# Mutations in a minibinder against a Rhodobacterales acetolactate synthase

A phenylalanine at the very end of the target chain is the landmark of this site, which spreads over neighbouring strands and loops and mixes aromatic side chains with charged ones. The target is an acetolactate synthase from Rhodobacterales, possibly a single domain of it, and the binder is an 82-residue miniprotein.

Target sequence: MTISRFSLAFSVLAGAACAQGVTTPSGQEVTLFDVRVEDAGVVRFRFLAPAIDPAGQGLVFDDVAGDFGWLCETVALPALAQSGRPAQQVVISLSDREVAFGQAAPEATQFFEAYALDGSTCIWQAF

Starting binder: SESERKREIYVMLQLFLNDETEKKLFDILKDGDVDELIEFIEEVVVPHFESEDDKEAIKALARKAWEGDDEETFEKLKEVLQ

Predicted starting complex, target first:
Amino acid sequence: MTISRFSLAFSVLAGAACAQGVTTPSGQEVTLFDVRVEDAGVVRFRFLAPAIDPAGQGLVFDDVAGDFGWLCETVALPALAQSGRPAQQVVISLSDREVAFGQAAPEATQFFEAYALDGSTCIWQAF
Amino acid sequence: SESERKREIYVMLQLFLNDETEKKLFDILKDGDVDELIEFIEEVVVPHFESEDDKEAIKALARKAWEGDDEETFEKLKEVLQ
């Protein structure tokens, strides 16, 4: 085993693992920056969404309401299938800036929607 | 319906949430009760307001929204939260 083989492989993969941006039905571009596995089969998909910054473009929840389900079906479900990870619920998070999970970030704007999974379909979570 | 009222509460409180407080609110709406909701509002929402009248109005309206299906209550709550 050679040290150069391990170093090159990990460096390339780590450097190339940046999340790609996608354009949602509302026209905003969002980037997946984090995925969190939580209790009770919940998986949280966290997206950077600069357009919801009130100091910038200032899209409000109603402007992007249609994006959550689209992201759930187009990004979250395929990612779960590829990883083989079972999930019972998906939470889609939009944030105008990258916030470390669990940190207080009072200047960040975040929007959320939760979905139950029915095969290959995301269904709004009933309360 | 109860489910629709809870969904609307979830949406109205969005501007006050982060990932951890979203999870807490979700659990309260799914499996909790109105007293837990009011405690959540006291801890997470009320600190963003300075007026004591607004703080009390938010809690009172949230309780009514949870307990009754009244579109006027939701409109008043939305207005106070702005």
């Amino acid at each position: 085993m050679t040290i150069s083989r391990f170093s090159l492989a990990f460096s390339v993969l780590a450097g190339a693992a940046c999340a790609q941006g996608v354009t949602t039905p509302s026209g905003q571009e969002v980037t997946l920056f984090d995925v969190r596995v939580e209790d009770a089969g919940v998986v949280r998909f966290r997206f950077l969404a600069p357009a919801i910054d009130p100091a910038g473009q200032g899209l409000v929840f109603d402007d992007v309401a249609g994006d959550f389900g689209w992201l759930c079906e187009t990004v979250a479900l395929p990612a779960l299938a590829q990883s083989g990870r079972p999930a019972q619920q998906v939470v889609i998070s939009l944030s105008d800036r990258e916030v470390a999970f669990g940190q207080a970030a009072p200047e960040a704007t975040q929007f959320f929607e939760a979905y139950a999974l029915d095969g290959s379909t995301c269904i709004w979570q009933a309360f | 319906s109860e489910s629709e009222r809870k969904r609307e509460i979830y949406v109205m409180l969005q501007l006050f949430l982060n990932d951890e407080t979203e999870k807490k609110l979700f659990d309260i709406l799914k499996d909790g009760d109105v007293d837990e909701l009011i405690e959540f509002i006291e801890e997470v929402v009320v600190p963003h307001f300075e007026s004591e009248d607004d703080k009390e109005a938010i809690k009172a309206l949230a309780r009514k929204a949870w307990e009754g299906d009244d579109e006027e209550t939701f409109e008043k709550l939305k207005e106070v939260l702005q």

All structures and outcomes here are computed predictions, and none has been checked by experiment. The binder meets the target through helix 1, helix 2 and the loop between them. Mutations always refer to the binder, and each candidate is made from, and compared with, the best design so far, called the working design.

## 1. L17Q

Leu17, in the binder's loop, rests against target Phe112. With L17Q, the binder is predicted to grip the target worse, so leucine stays. Glutamine still reaches Phe112, but its polar amide is probably a poorer partner for an aromatic ring.

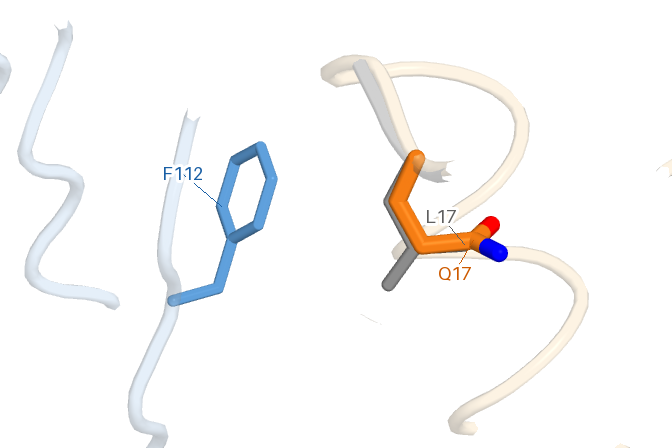
L17Q beside target Phe112, with the old side chain in gray, the new one in orange and the target in blue. Dashes in these pictures mark polar contacts in a single prediction; only those that persist from model to model count as bonds in the text.

## 2. N18R

Asn18, in the same loop, only grazes target Gln103, Gln110 and Phe112. For the binder carrying N18R, the predicted association is favored over that of the starting design, and the mutation is carried forward.

Arginine lies against target Gln110 and hydrogen-bonds to the backbone of Pro106 and Ala108. Its length and many donor groups likely suit this loop's exposed carbonyls. Among other shifts, binder Phe26 gains contact with target Val42 and Val91 while leaving Gln125.

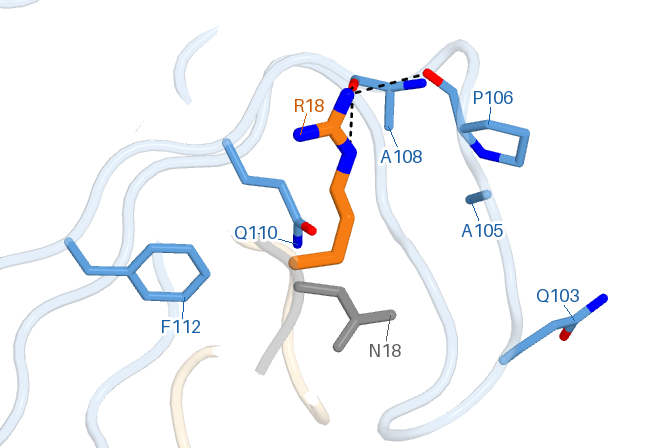
N18R with target Gln103, Ala105, Pro106, Ala108, Gln110 and Phe112.

## 3. S3K and L29Y

In the starting design, Ser3 of helix 1 touches target Gln125, and Leu29 of helix 2 leans on the terminal Phe127. Together, S3K and L29Y make the predicted hold much looser, and neither is kept. The complex has no reliable modelled arrangement. Larger side chains may crowd the end of the target chain, but either mutation could be responsible.

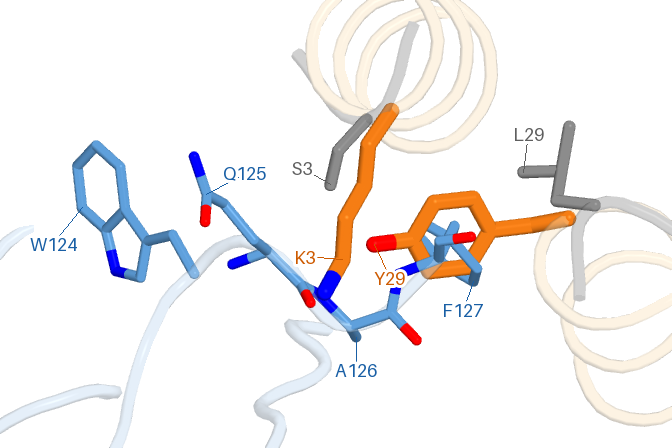
S3K and L29Y laid onto the earlier design's pose, near target Trp124, Gln125, Ala126 and Phe127.

## 4. E22L

Glu22, on binder helix 2, forms a salt bridge with target Arg44 and lies against Phe112. The E22L variant is predicted to perform far worse than the working design and is dropped. Leucine keeps the Phe112 contact but cannot pair with Arg44, which probably explains the loss. Binder Arg18 also lets go of target Ala108 and Gln110.

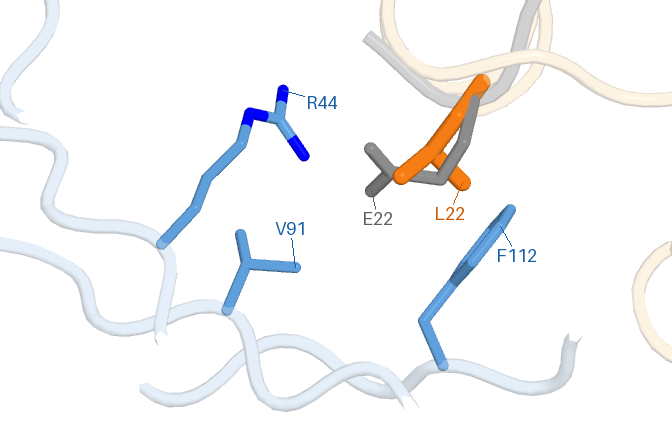
E22L with target Arg44, Val91 and Phe112.

## 5. E2L and R7K

Both positions lie in binder helix 1. Glu2 has no lasting contact with the target, while Arg7 forms a salt bridge with target Glu113 and touches Trp124. The variant with E2L and R7K gains predicted affinity and becomes the working design.

Leu2 also stays clear of the target. Lys7 keeps the salt bridge, lies against target Trp124 and Phe127, and hydrogen-bonds to the backbone of Ala114 and Trp124. Binder Glu4 now meets target Gln125. The compact ammonium group may fit among these backbone atoms better than a flat guanidinium, although neither mutation is tried alone.

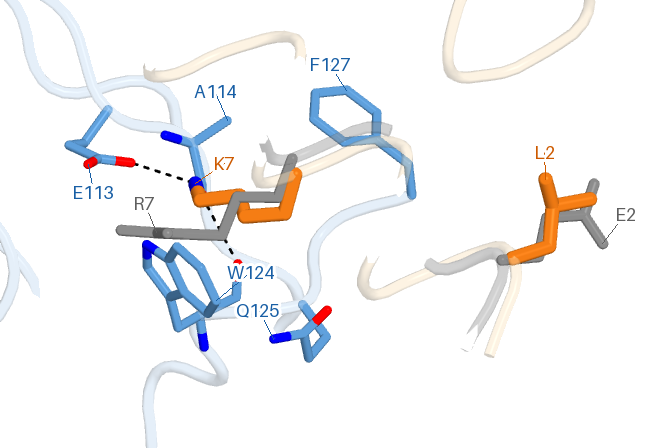
R7K and E2L, with target Glu113, Ala114, Trp124, Gln125 and Phe127.

## 6. S3N

Binder Ser3 now just brushes target Gln125 and Phe127. With S3N, the binder is expected to grip the target far worse, and serine is retained.

Asparagine hydrogen-bonds to the backbone of target Phe127, but binder Lys7 loses its backbone hydrogen bonds and Glu4 leaves target Gln125. The new bond may come at the cost of displacing helix 1. A need for a small residue here would also fit candidate 3.

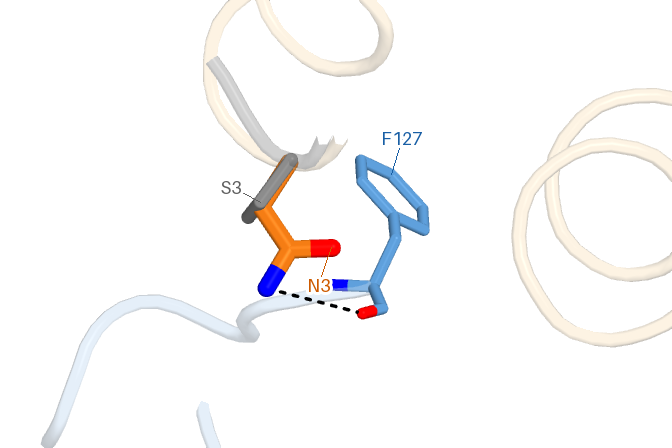
S3N near target Phe127, with the old binder laid onto the new pose.

## 7. E4P

Glu4, early in binder helix 1, sits against target Gln125. For the binder carrying E4P, the modelled association is strongly disfavored relative to the working design, which stands. Proline hardly reaches Gln125, and binder Leu2 comes to touch target Phe127. Proline's rigid ring and missing backbone NH may reshape the start of the helix.

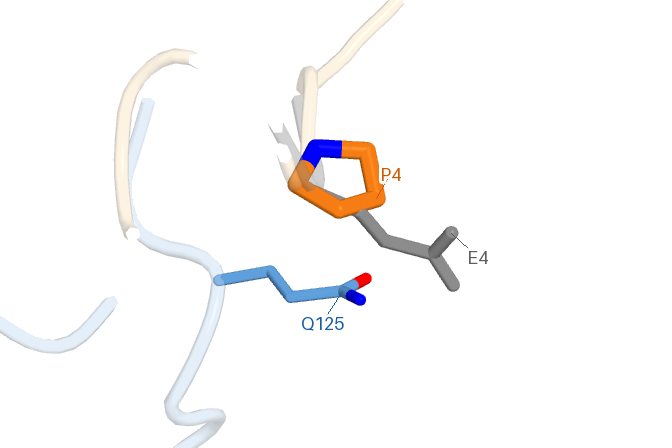
E4P beside target Gln125.

## 8. E22W

This mutation puts tryptophan in place of binder Glu22, the partner of target Arg44 and neighbour of Phe112. The predicted hold with E22W is much looser, so glutamate remains.

The indole spreads over target Arg44, Val91, Phe112 and Ala114, and binder Asp19 picks up a salt bridge with Arg44. However, binder Lys7 loses its salt bridge with target Glu113. Broader packing apparently cannot replace the negative charge at position 22.

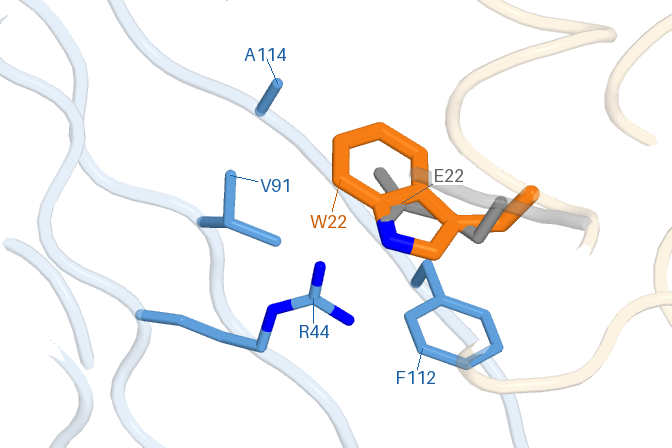
E22W with target Arg44, Val91, Phe112 and Ala114.

## 9. F26V

Phe26, on binder helix 2, covers a patch formed by target Val42, Gln89, Val91, Ala114 and Phe127. The F26V variant is predicted to perform far worse than the working design and is set aside. Valine touches only Phe127, and binder Lys7 again parts from target Glu113. The short side chain probably leaves the largely hydrophobic patch unfilled, and β-branching is also a poor fit for helices.

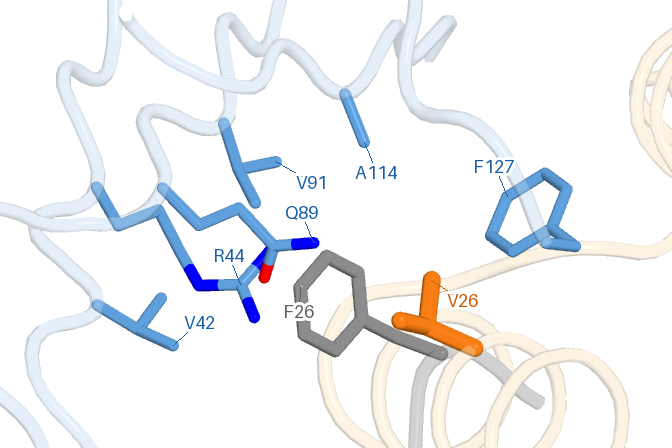
F26V with target Val42, Arg44, Gln89, Val91, Ala114 and Phe127.

## 10. L15T

Leu15, in binder helix 1, makes only glancing contact with target Phe111. The L15T variant roughly keeps its predicted affinity, and the working design is unchanged. Threonine has no persistent target contact, which suggests that this position contributes little to the interface.

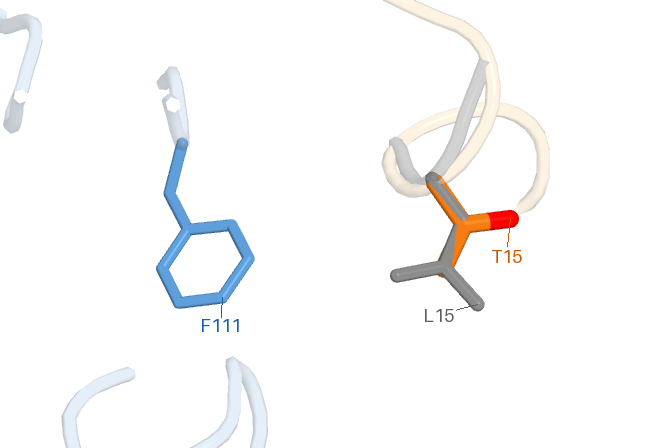
L15T near target Phe111.

## 11. E22S

Here serine replaces binder Glu22, which pairs with target Arg44 and touches Phe112. With E22S, the binder is predicted to grip the target far worse, and the mutation is discarded.

Serine hydrogen-bonds to Arg44 and still meets Phe112, while binder Lys7 loses its backbone hydrogen bonds. Aliphatic, aromatic and small polar replacements all fare badly, so the missing charge is the likeliest common cause.

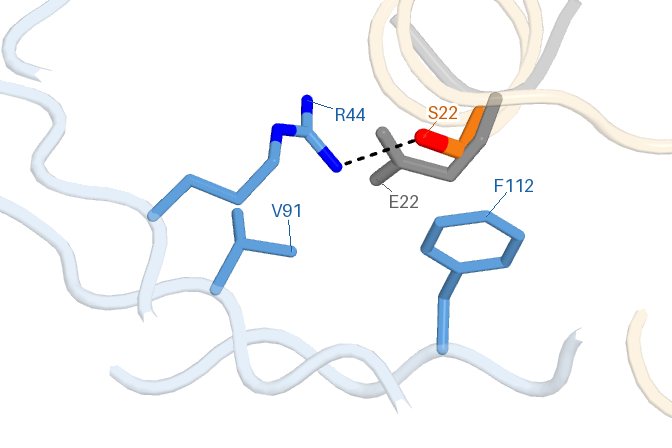
E22S with target Arg44, Val91 and Phe112.

## 12. K30R

Lys30, on binder helix 2, lies against target Gln89 and hydrogen-bonds to it. For the binder carrying K30R, the computed association is favored over that of the working design, and the mutation is adopted. Arginine keeps the hydrogen bond but finds no new partner. Guanidinium may offer better bonding geometry, though the contacts themselves do not explain the gain.

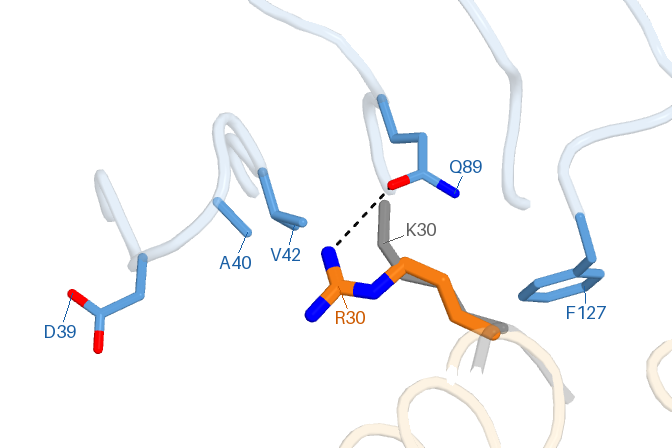
K30R with target Asp39, Ala40, Val42, Gln89 and Phe127.

## 13. K6F

Lys6, in binder helix 1, rests on target Phe127. K6F makes the predicted hold much looser and is not kept. No dependable pose emerges, so the cause is uncertain. Flexible lysine may accommodate Phe127 in a way that a rigid ring cannot, and its charge might suit the nearby end of the target chain.

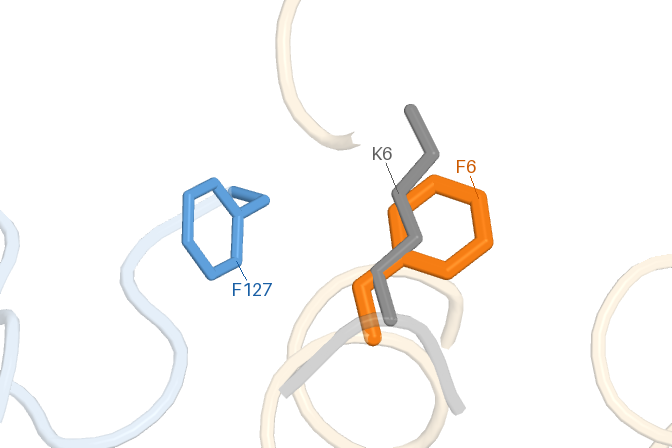
K6F laid onto the earlier design's pose, beside target Phe127.

## 14. D19S

Asp19, at the start of binder helix 2, forms a salt bridge with target Arg46, touches Phe101, and hydrogen-bonds to Gln110 through both side chain and backbone. The D19S variant is predicted to perform far worse than the working design, so aspartate stays. The variant cannot be placed on the target with confidence. Losing the carboxylate plausibly undoes this polar network.

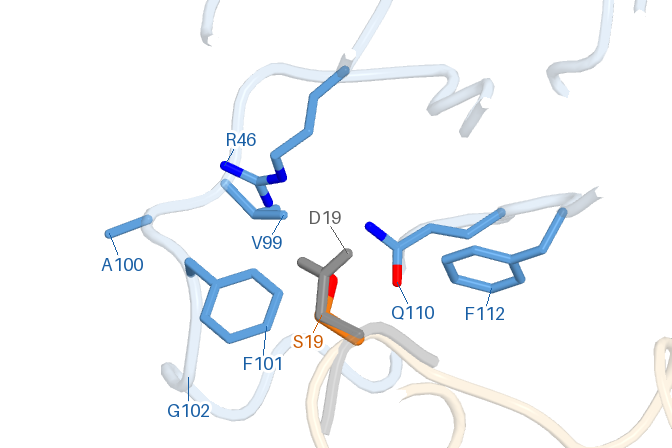
D19S laid onto the earlier design's pose, with target Arg46, Val99, Ala100, Phe101, Gly102, Gln110 and Phe112.

## 15. F26L

Leucine now replaces binder Phe26 over target Val42, Gln89, Val91, Ala114 and Phe127. The F26L variant loses predicted affinity and is dropped. Like valine, leucine reaches only Phe127, and binder Lys23 also loses its salt bridge with target Glu38. The penalty is milder than with valine, but hydrophobicity alone seems insufficient without the ring's breadth.

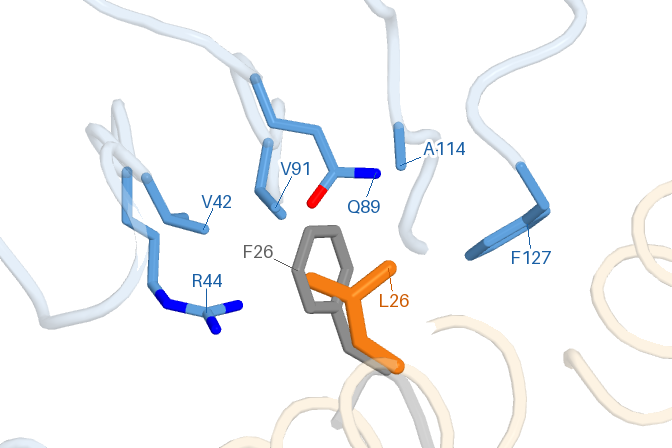
F26L with target Val42, Arg44, Gln89, Val91, Ala114 and Phe127.

## 16. D19E and R30F

Binder Asp19 engages target Arg46, Phe101 and Gln110, while Arg30 hydrogen-bonds to target Gln89. With D19E and R30F, the binder is expected to grip the target far worse, and both are discarded.

Glu19 keeps the Arg46 salt bridge but trades Phe101 and Gln110 for Phe112. Phe30 touches Phe127 and cannot hydrogen-bond to Gln89. The longer acid may overshoot aspartate's network, but the effects of the two mutations cannot be separated.

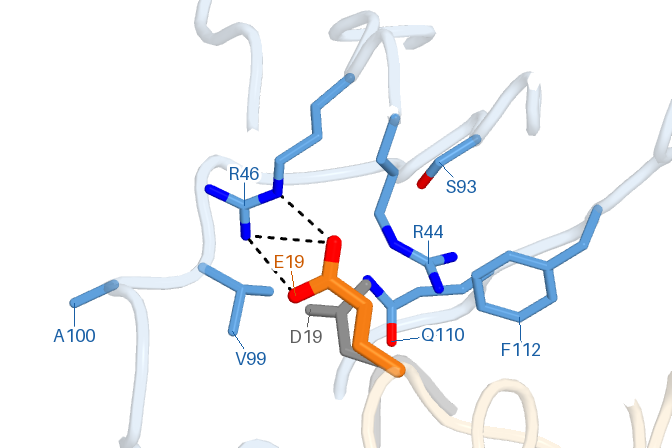
D19E with target Arg44, Arg46, Ser93, Val99, Ala100, Gln110 and Phe112.

## 17. K7Y and Q14R

Binder Lys7 pairs with target Glu113, bonds to the backbone of Ala114 and Trp124, and touches Phe127. Gln14, also in helix 1, contacts target Phe61, Phe111 and Phe112 and bonds to the Phe112 backbone. For the binder carrying K7Y and Q14R, the predicted association is disfavored relative to the working design, which is retained.

Tyr7 hydrogen-bonds to Glu113 and the Trp124 backbone but not to Ala114. Arg14 takes over the Glu113 salt bridge and keeps Phe61, leaving Phe111 and Phe112. The lost backbone bonds may outweigh the new contacts, though either mutation could be the cause.

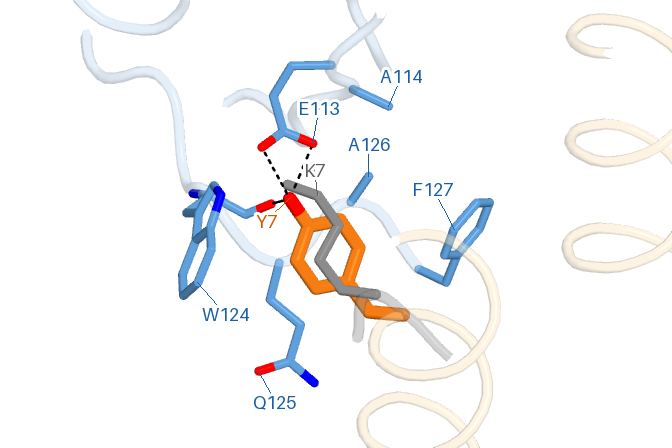
K7Y with target Glu113, Ala114, Trp124, Gln125, Ala126 and Phe127.

## What the target favors

The best design overall is candidate 12, which carries E2L, R7K, N18R and K30R. It is predicted to bind far better than the starting design, with a confidently modelled interface.

Final binder: SLSERKKEIYVMLQLFLRDETEKKLFDILRDGDVDELIEFIEEVVVPHFESEDDKEAIKALARKAWEGDDEETFEKLKEVLQ

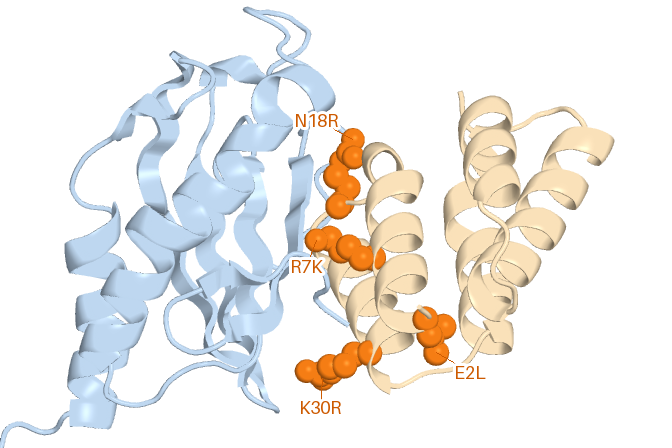
The whole final complex, with the target in pale blue, the binder in pale orange and the side chains that differ from the start as orange spheres.

The predictions favor acids facing the target's arginines: glutamate at binder position 22 for Arg44, and aspartate at 19 for Arg46 and Gln110. They favor a broad aromatic side chain at 26 over target Val42, Val91 and Ala114, and leucine over glutamine at 17 against Phe112. Binder Tyr10, Gln14 and Leu29 also line the target's phenylalanines, though none is varied alone.

Long, basic hydrogen-bond donors are favored around this core. Arginine at 18 reaches the target's loop backbone, and arginine at 30 meets Gln89. Lysine at 7, gained together with Leu2, engages target Glu113 and the adjoining backbone. Position 15 tolerates threonine.

The predictions disfavor neutral residues at 22, serine at 19, smaller aliphatic side chains at 26, enlarging Ser3, proline at 4 and phenylalanine at 6. Added contacts, such as those of Trp22 or Asn3, do not make up in these models for the salt bridges and backbone hydrogen bonds lost alongside them.